# Fitting an antibody to a bacterial nuclease

The target is a putative pre-16S rRNA nuclease from Gemmatimonadota. Its binding site is a helix rich in charged side chains, together with the nearby loops.

Target sequence: MSRILGLDYGQKRIGVAISDPTRTIASPHSTLQRRVGKRPPWPELKRIAEEGEVTEAVIGLPLDLEGNEGAWALEVREFGAEVERRLGISVHWIDERLTSVVAERAVRGMGLKRSQREQKGRVDAAAAALILRYHLDRLRSMRGSDDEA

Starting antibody Fv: VH: EVQLQESGPSLVKPSQTLSLTCSVTGDSITYYVWSWIRKFPGNKLEYMGYILLDGSVNYHPSLKSRISITRDTSKNQYYLQLNSVTTEDTATYYCASISQSVWGAGTTVTVSS VL: DIVLTQSPATLSVTPGDSVSLSCRASQSVDNNLHWYQQKSHESPRLLIKYADMLESGIPSRFSGSGSGTDFTLSINSVETEDFGMYFCQQGKTEHFTFGGGTKLEIK

All structures and outcomes here are computed rather than measured, so real binding may differ. Numbering is sequential along each chain. Binder residues are labelled VH or VL, and unlabelled residues belong to the target.

At the start, VH lies along the helix from L74 to R85. VL covers its first turns, around A71 and W72, and reaches the loop residues Q11 and V36. This design is the first lead.

## The flanking loops and the acidic helix face

The first mutant combines VH L52→R, VL M53→Q and VL E94→S, and predicted binding improves. VH R52 forms a salt bridge with E69 and rests against L74, which the leucine only grazed. VL Q53 gives up methionine's contact with K12 but hydrogen-bonds to Q11, while VL S94 removes a negative charge near E69. Any of these could help, and all three carry forward in the current lead.

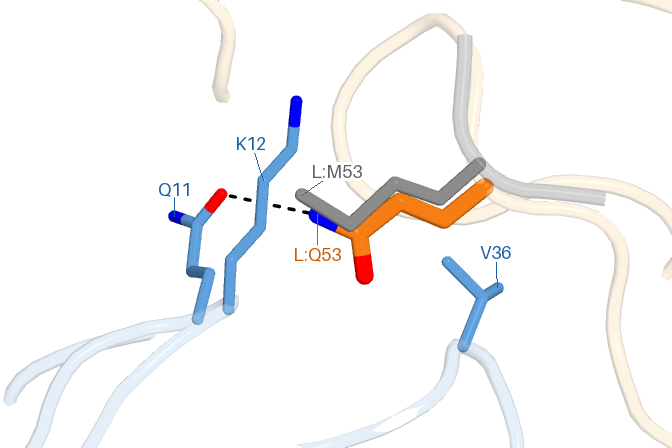
VL M53→Q beside Q11, K12 and V36, with the old side chain gray, the new one orange and target residues blue. The close-ups each come from a single predicted structure, whose polar contacts are dashed; a bond that most other predictions lack is treated as absent in the text.

Introduced into this lead, VH S99→R and VL Y50→R are a predicted setback for binding. Both arginines form salt bridges with E75, and VH R99 also pairs with E78. However, the tyrosine's hydrogen bond to the W72 backbone disappears. The new charge pairs may not repay the cost of burying two long, charged side chains.

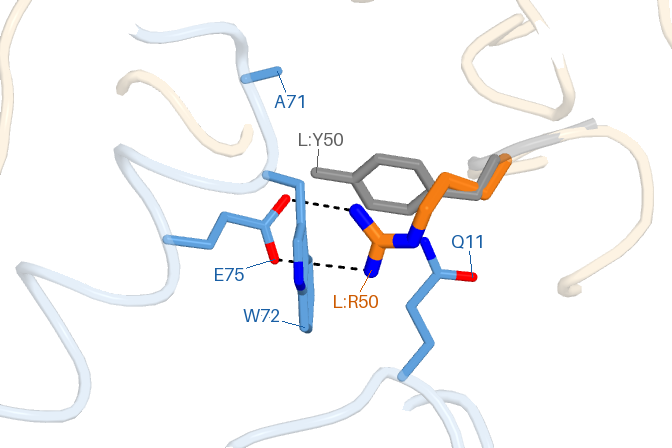
VL Y50→R among Q11, A71, W72 and E75.

In this model, VH Y32→T with VL F96→I leaves the antibody far worse at binding. Threonine hardly reaches E78, where the tyrosine lay, and isoleucine loses the phenylalanine's hold on G70, A71 and L74. The binder shifts, and VL Q53 loses its bond to Q11. One or both rings probably help seat the antibody.

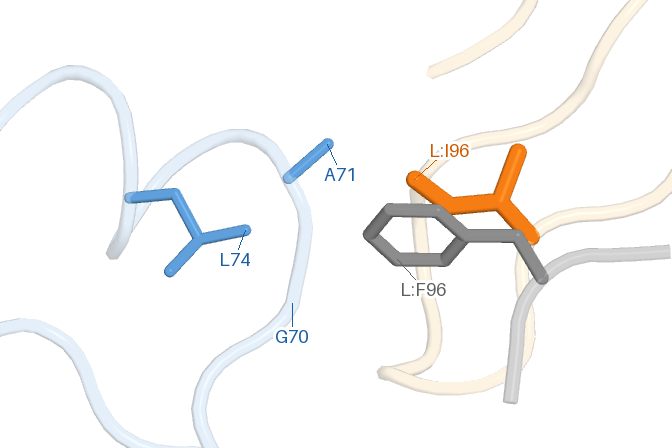
VL F96→I next to G70, A71 and L74.

With VH Y50→I, VH L53→E and VL S94→T, the antibody is predicted to bind about as tightly as the current lead. VH I50 still meets L74, VH E53 pairs with R77, and VL T94 gains a backbone hydrogen bond to E69. Losses may offset these gains: VH R52 leaves L74 and sits near the like-charged R77, and VL N31 lets go of Q11. The edits are not kept.

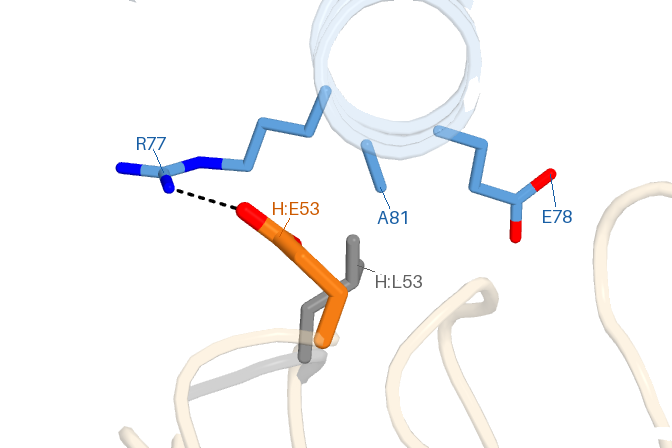
VH L53→E beside R77, E78 and A81.

## Around V36, A71 and L74

After VH Y31→W, VL Q53→Y and VL G91→F, predicted affinity falls sharply. Tryptophan preserves the contact with R85, while VL Y53 trades the Q11 hydrogen bond for contact with K12. VL F91 presses on A71 without glycine's backbone hydrogen bond, and VL F96 comes away from G70 and L74. Crowding at the start of the helix is a plausible cause.

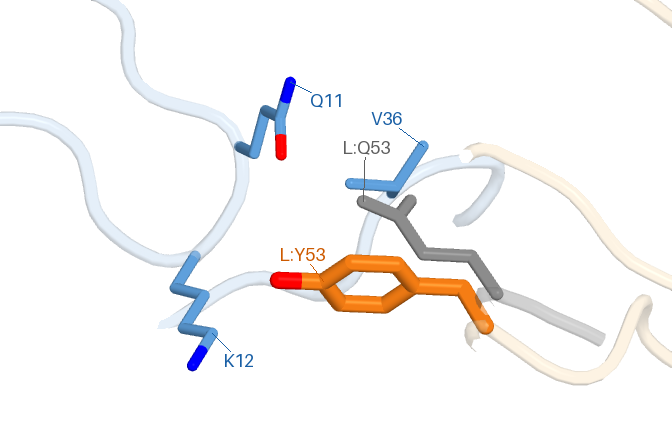
VL Q53→Y near Q11, K12 and V36.

For VH I98→L with VL N32→I, the prediction is improved binding. Leucine settles against L74, which isoleucine only brushed, perhaps because its branch sits farther from the backbone. VL I32, like the asparagine, scarcely meets A71 and W72. Elsewhere, VH Y32 gains a hydrogen bond to R85, while VL Q53 loses its bond to Q11 and VL Y50 its packing against E75. The two edits cannot be separated, and both join the current lead.

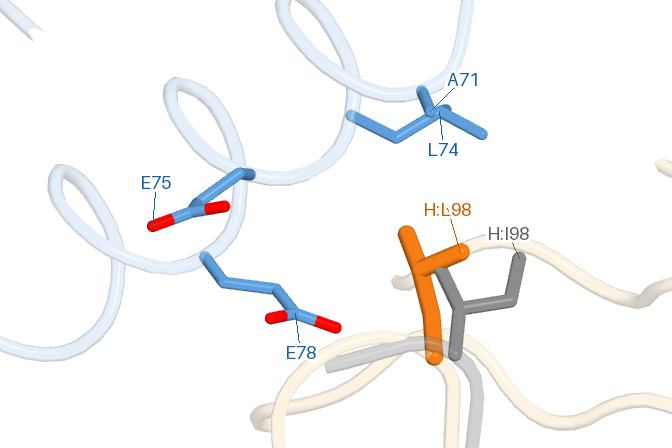
VH I98→L among A71, L74, E75 and E78.

Introducing VL Q53→I and VL T93→L is a neutral change for predicted binding. Isoleucine lies against Q11 and K12 instead of V36, and leucine only skims D64 and G70. These peripheral positions seem to gain little from hydrophobic side chains, and the lead stands.

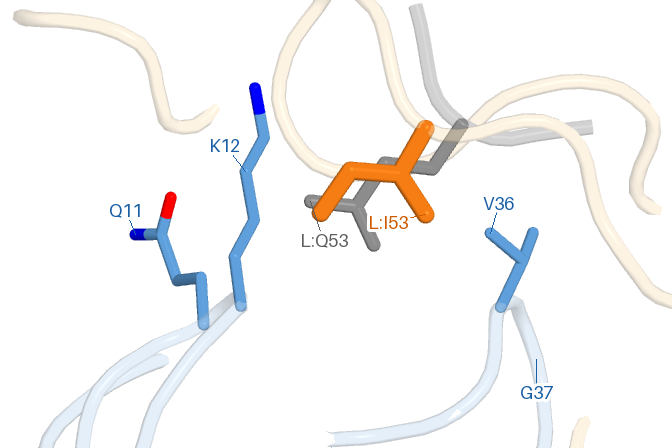
VL Q53→I near Q11, K12, V36 and G37.

As modelled, VL G91→R, VL T93→V and VL F96→Y make a far poorer binder. In the current lead, VL G91 bonds to the A71 backbone and VL F96 covers G70 and A71. The mutant cannot be placed reliably on the target, so there are no new contacts to explain the loss.

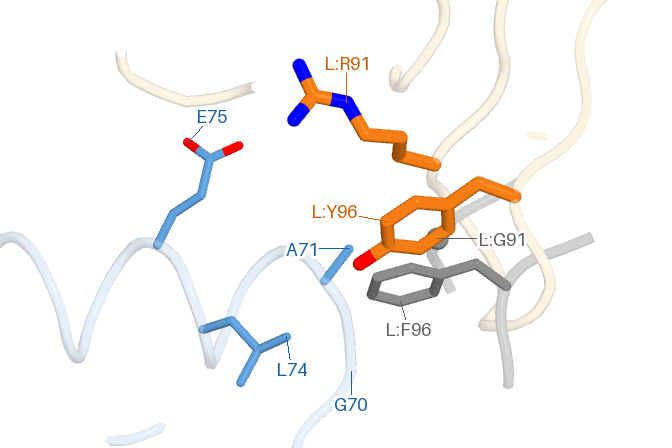
VL F96→Y and VL G91→R, shown with G70, A71, L74 and E75.

## The helix from R77 to R85

With VH Y32→K, VH R52→Y and VL L54→M, the antibody is expected to bind far less tightly. Lysine still lies along E78 but lacks tyrosine's hydrogen bonds to E82 and R85. VH Y52 keeps the L74 contact, and VL M54 loses only a faint touch on V36. The missing bonds may matter, as may removing a positive charge near E69.

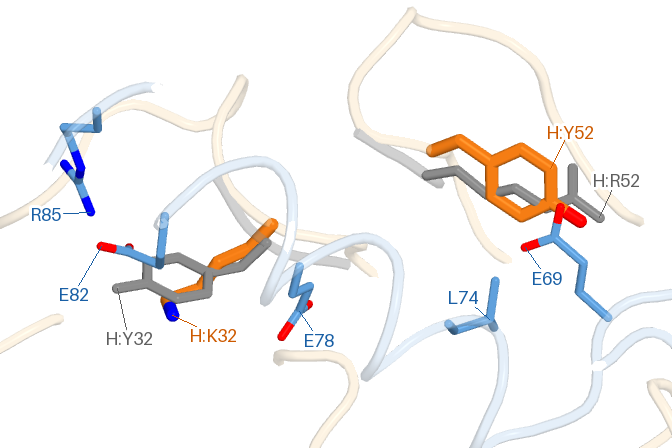
VH Y32→K and VH R52→Y with E69, L74, E78, E82 and R85.

Given VH L53→F, VH L98→I and VH S99→N, computed affinity drops steeply. Phenylalanine keeps R77 but swaps E78 for A81, and the restored isoleucine again barely reaches L74. Asparagine retains serine's hydrogen bond to E78. Farther along, R85 loses its links to both VH D27 and VH Y32, suggesting a poorer fit along the helix.

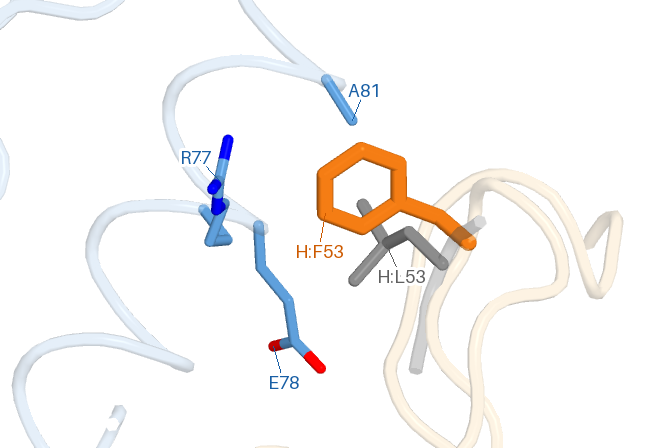
VH L53→F beside R77, E78 and A81.

## Both ends of the helix site

Pairing VH L53→F with VL G91→A gives much weaker predicted binding than the current lead. Phenylalanine again meets R77 and A81, and VH Y32 again loses its bond to R85. Alanine keeps the backbone bond to A71 and adds a methyl group against it. Either position could be short of room, though the contacts change little for so large a loss.

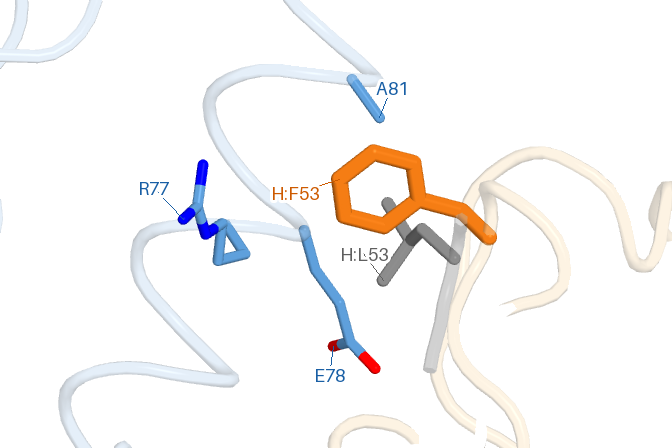
VH L53→F, shown with R77, E78 and A81.

Together, VH Y32→W, VL G91→H and VL S94→F are a large setback for modelled binding. Tryptophan covers E78 and E82 without tyrosine's hydrogen bonds, and VH S99 loses its bond to E78. Histidine adds bulk against A71 while keeping the backbone bond, and VL F94 hardly meets E69. Extra packing apparently does not compensate for the lost polar contacts.

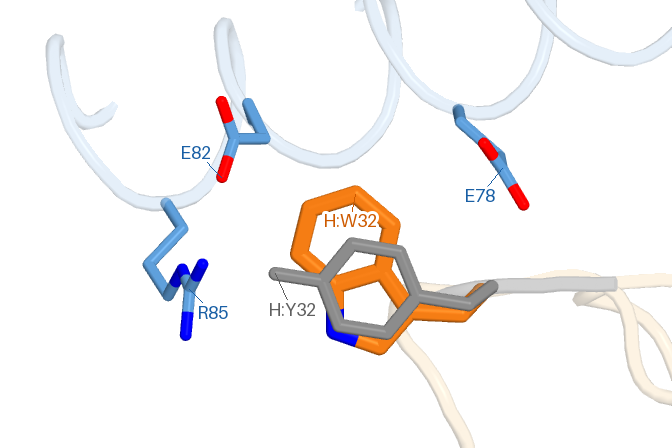
VH Y32→W near E78, E82 and R85.

In the model, VL G91→T with VL S94→Y leaves binding far worse. Threonine leans on A71 with the backbone bond intact, and tyrosine stays at the fringe near E69. At the opposite end, VH D27 loses its salt bridge to R85 and VH Y32 its bond to E82. A side chain in place of the glycine may subtly disturb how the whole antibody sits.

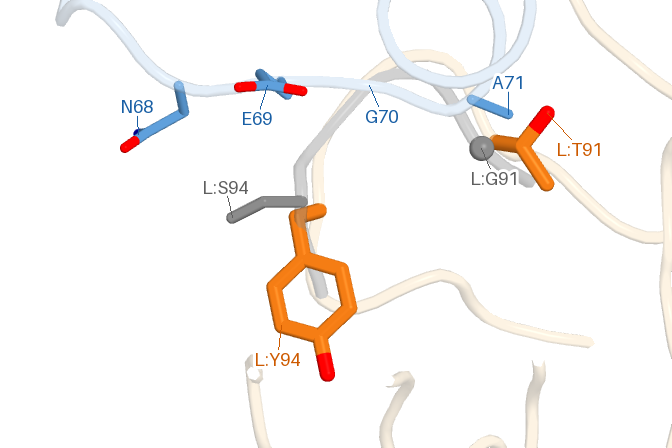
VL G91→T and VL S94→Y beside N68, E69, G70 and A71.

## The VH loops around E78 and A81

With VH Y50→N, VH S99→K and VL T93→A, the antibody is predicted to bind much less tightly. The edits replace a ring lying on L74, a small hydrogen-bond partner for E78 and a marginal contact with G70. No dependable bound arrangement emerges, so the cause remains open.

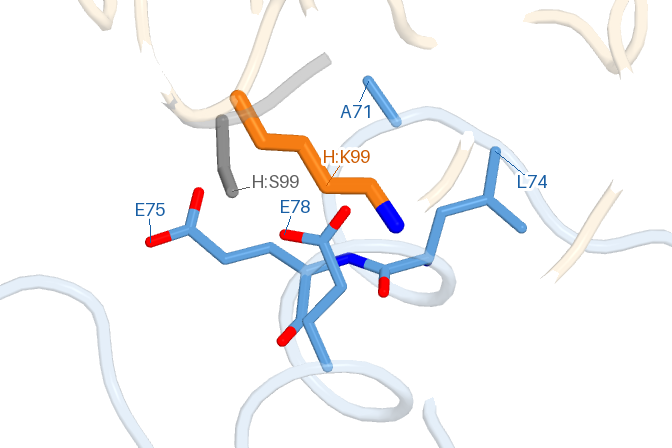
VH S99→K near A71, L74, E75 and E78, with the mutant laid onto the current lead's pose.

After VH L53→P and VL T93→N, expected affinity stays about level. Proline touches A81 in place of R77 and E78, and asparagine only brushes the loop around E69. VH R52 regains a salt bridge to E69 that the current lead lacks, but also sits near the positive R77. The leucine seems replaceable, although neither edit is kept.

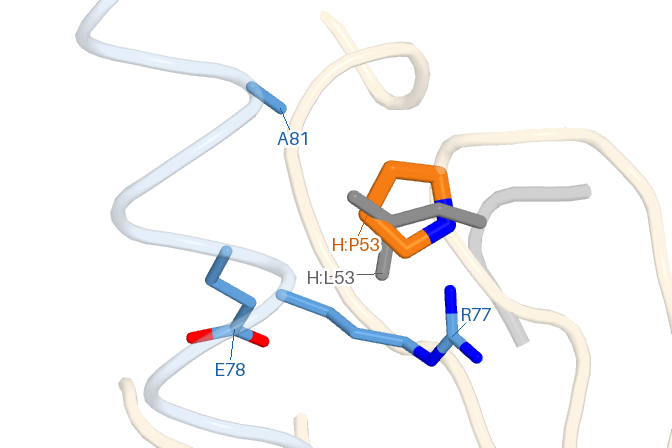
VH L53→P beside R77, E78 and A81.

For VH Y32→R together with VH L53→P and VL T93→N, predicted binding is essentially unchanged from the current lead. Only the arginine distinguishes this mutant from the previous one, so it looks tolerated in this setting. It lies along E78 and forms a salt bridge with E82, which lysine did not. That may make up for tyrosine's hydrogen bonds and for the lost pairing of VH D27 with R85. The lead stays as it is.

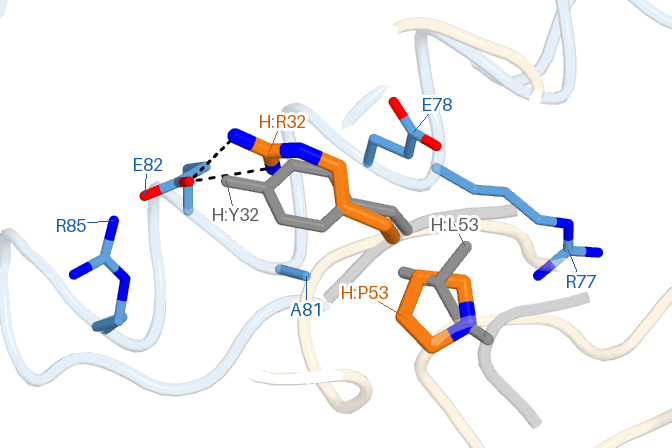
VH Y32→R and VH L53→P with R77, E78, A81, E82 and R85.

## The whole interface

The best design carries VH L52→R, VH I98→L, VL N32→I, VL M53→Q and VL E94→S. It is predicted to bind far better than the start, with a confidently modelled interface.

Final sequence: VH: EVQLQESGPSLVKPSQTLSLTCSVTGDSITYYVWSWIRKFPGNKLEYMGYIRLDGSVNYHPSLKSRISITRDTSKNQYYLQLNSVTTEDTATYYCASLSQSVWGAGTTVTVSS VL: DIVLTQSPATLSVTPGDSVSLSCRASQSVDNILHWYQQKSHESPRLLIKYADQLESGIPSRFSGSGSGTDFTLSINSVETEDFGMYFCQQGKTSHFTFGGGTKLEIK

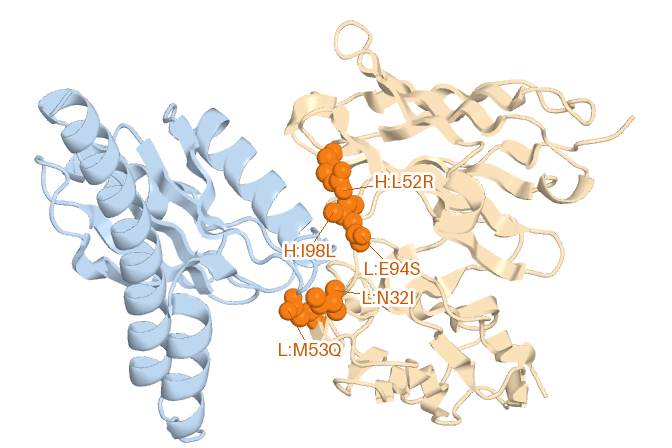
The final complex, with the target pale blue, the binder pale orange and side chains that differ from the start as orange spheres.

The predictions favor a binder that surrounds L74 with nonpolar surface, here from VH V33, VH Y50, VH L98 and probably the long stem of VH R52. They also favor well-placed polar partners along the helix: VL Y50 for E75, the small VH S99 and the VH V33 backbone for E78, and VH Y32 for E82 and R85. Arginine is the only tested substitute for VH Y32 that holds level.

At the start of the helix, the favored pair is VL G91, with no side chain, and the aromatic VL F96. Every mutant replacing either fares far worse, although none does so with a single edit. With the same caveat, the predictions argue against enlarging VH S99, putting phenylalanine at VH 53, or adding positive charge simply because the helix is acidic. They leave more freedom at the rim, at VL 53, VL 93 and VL 94.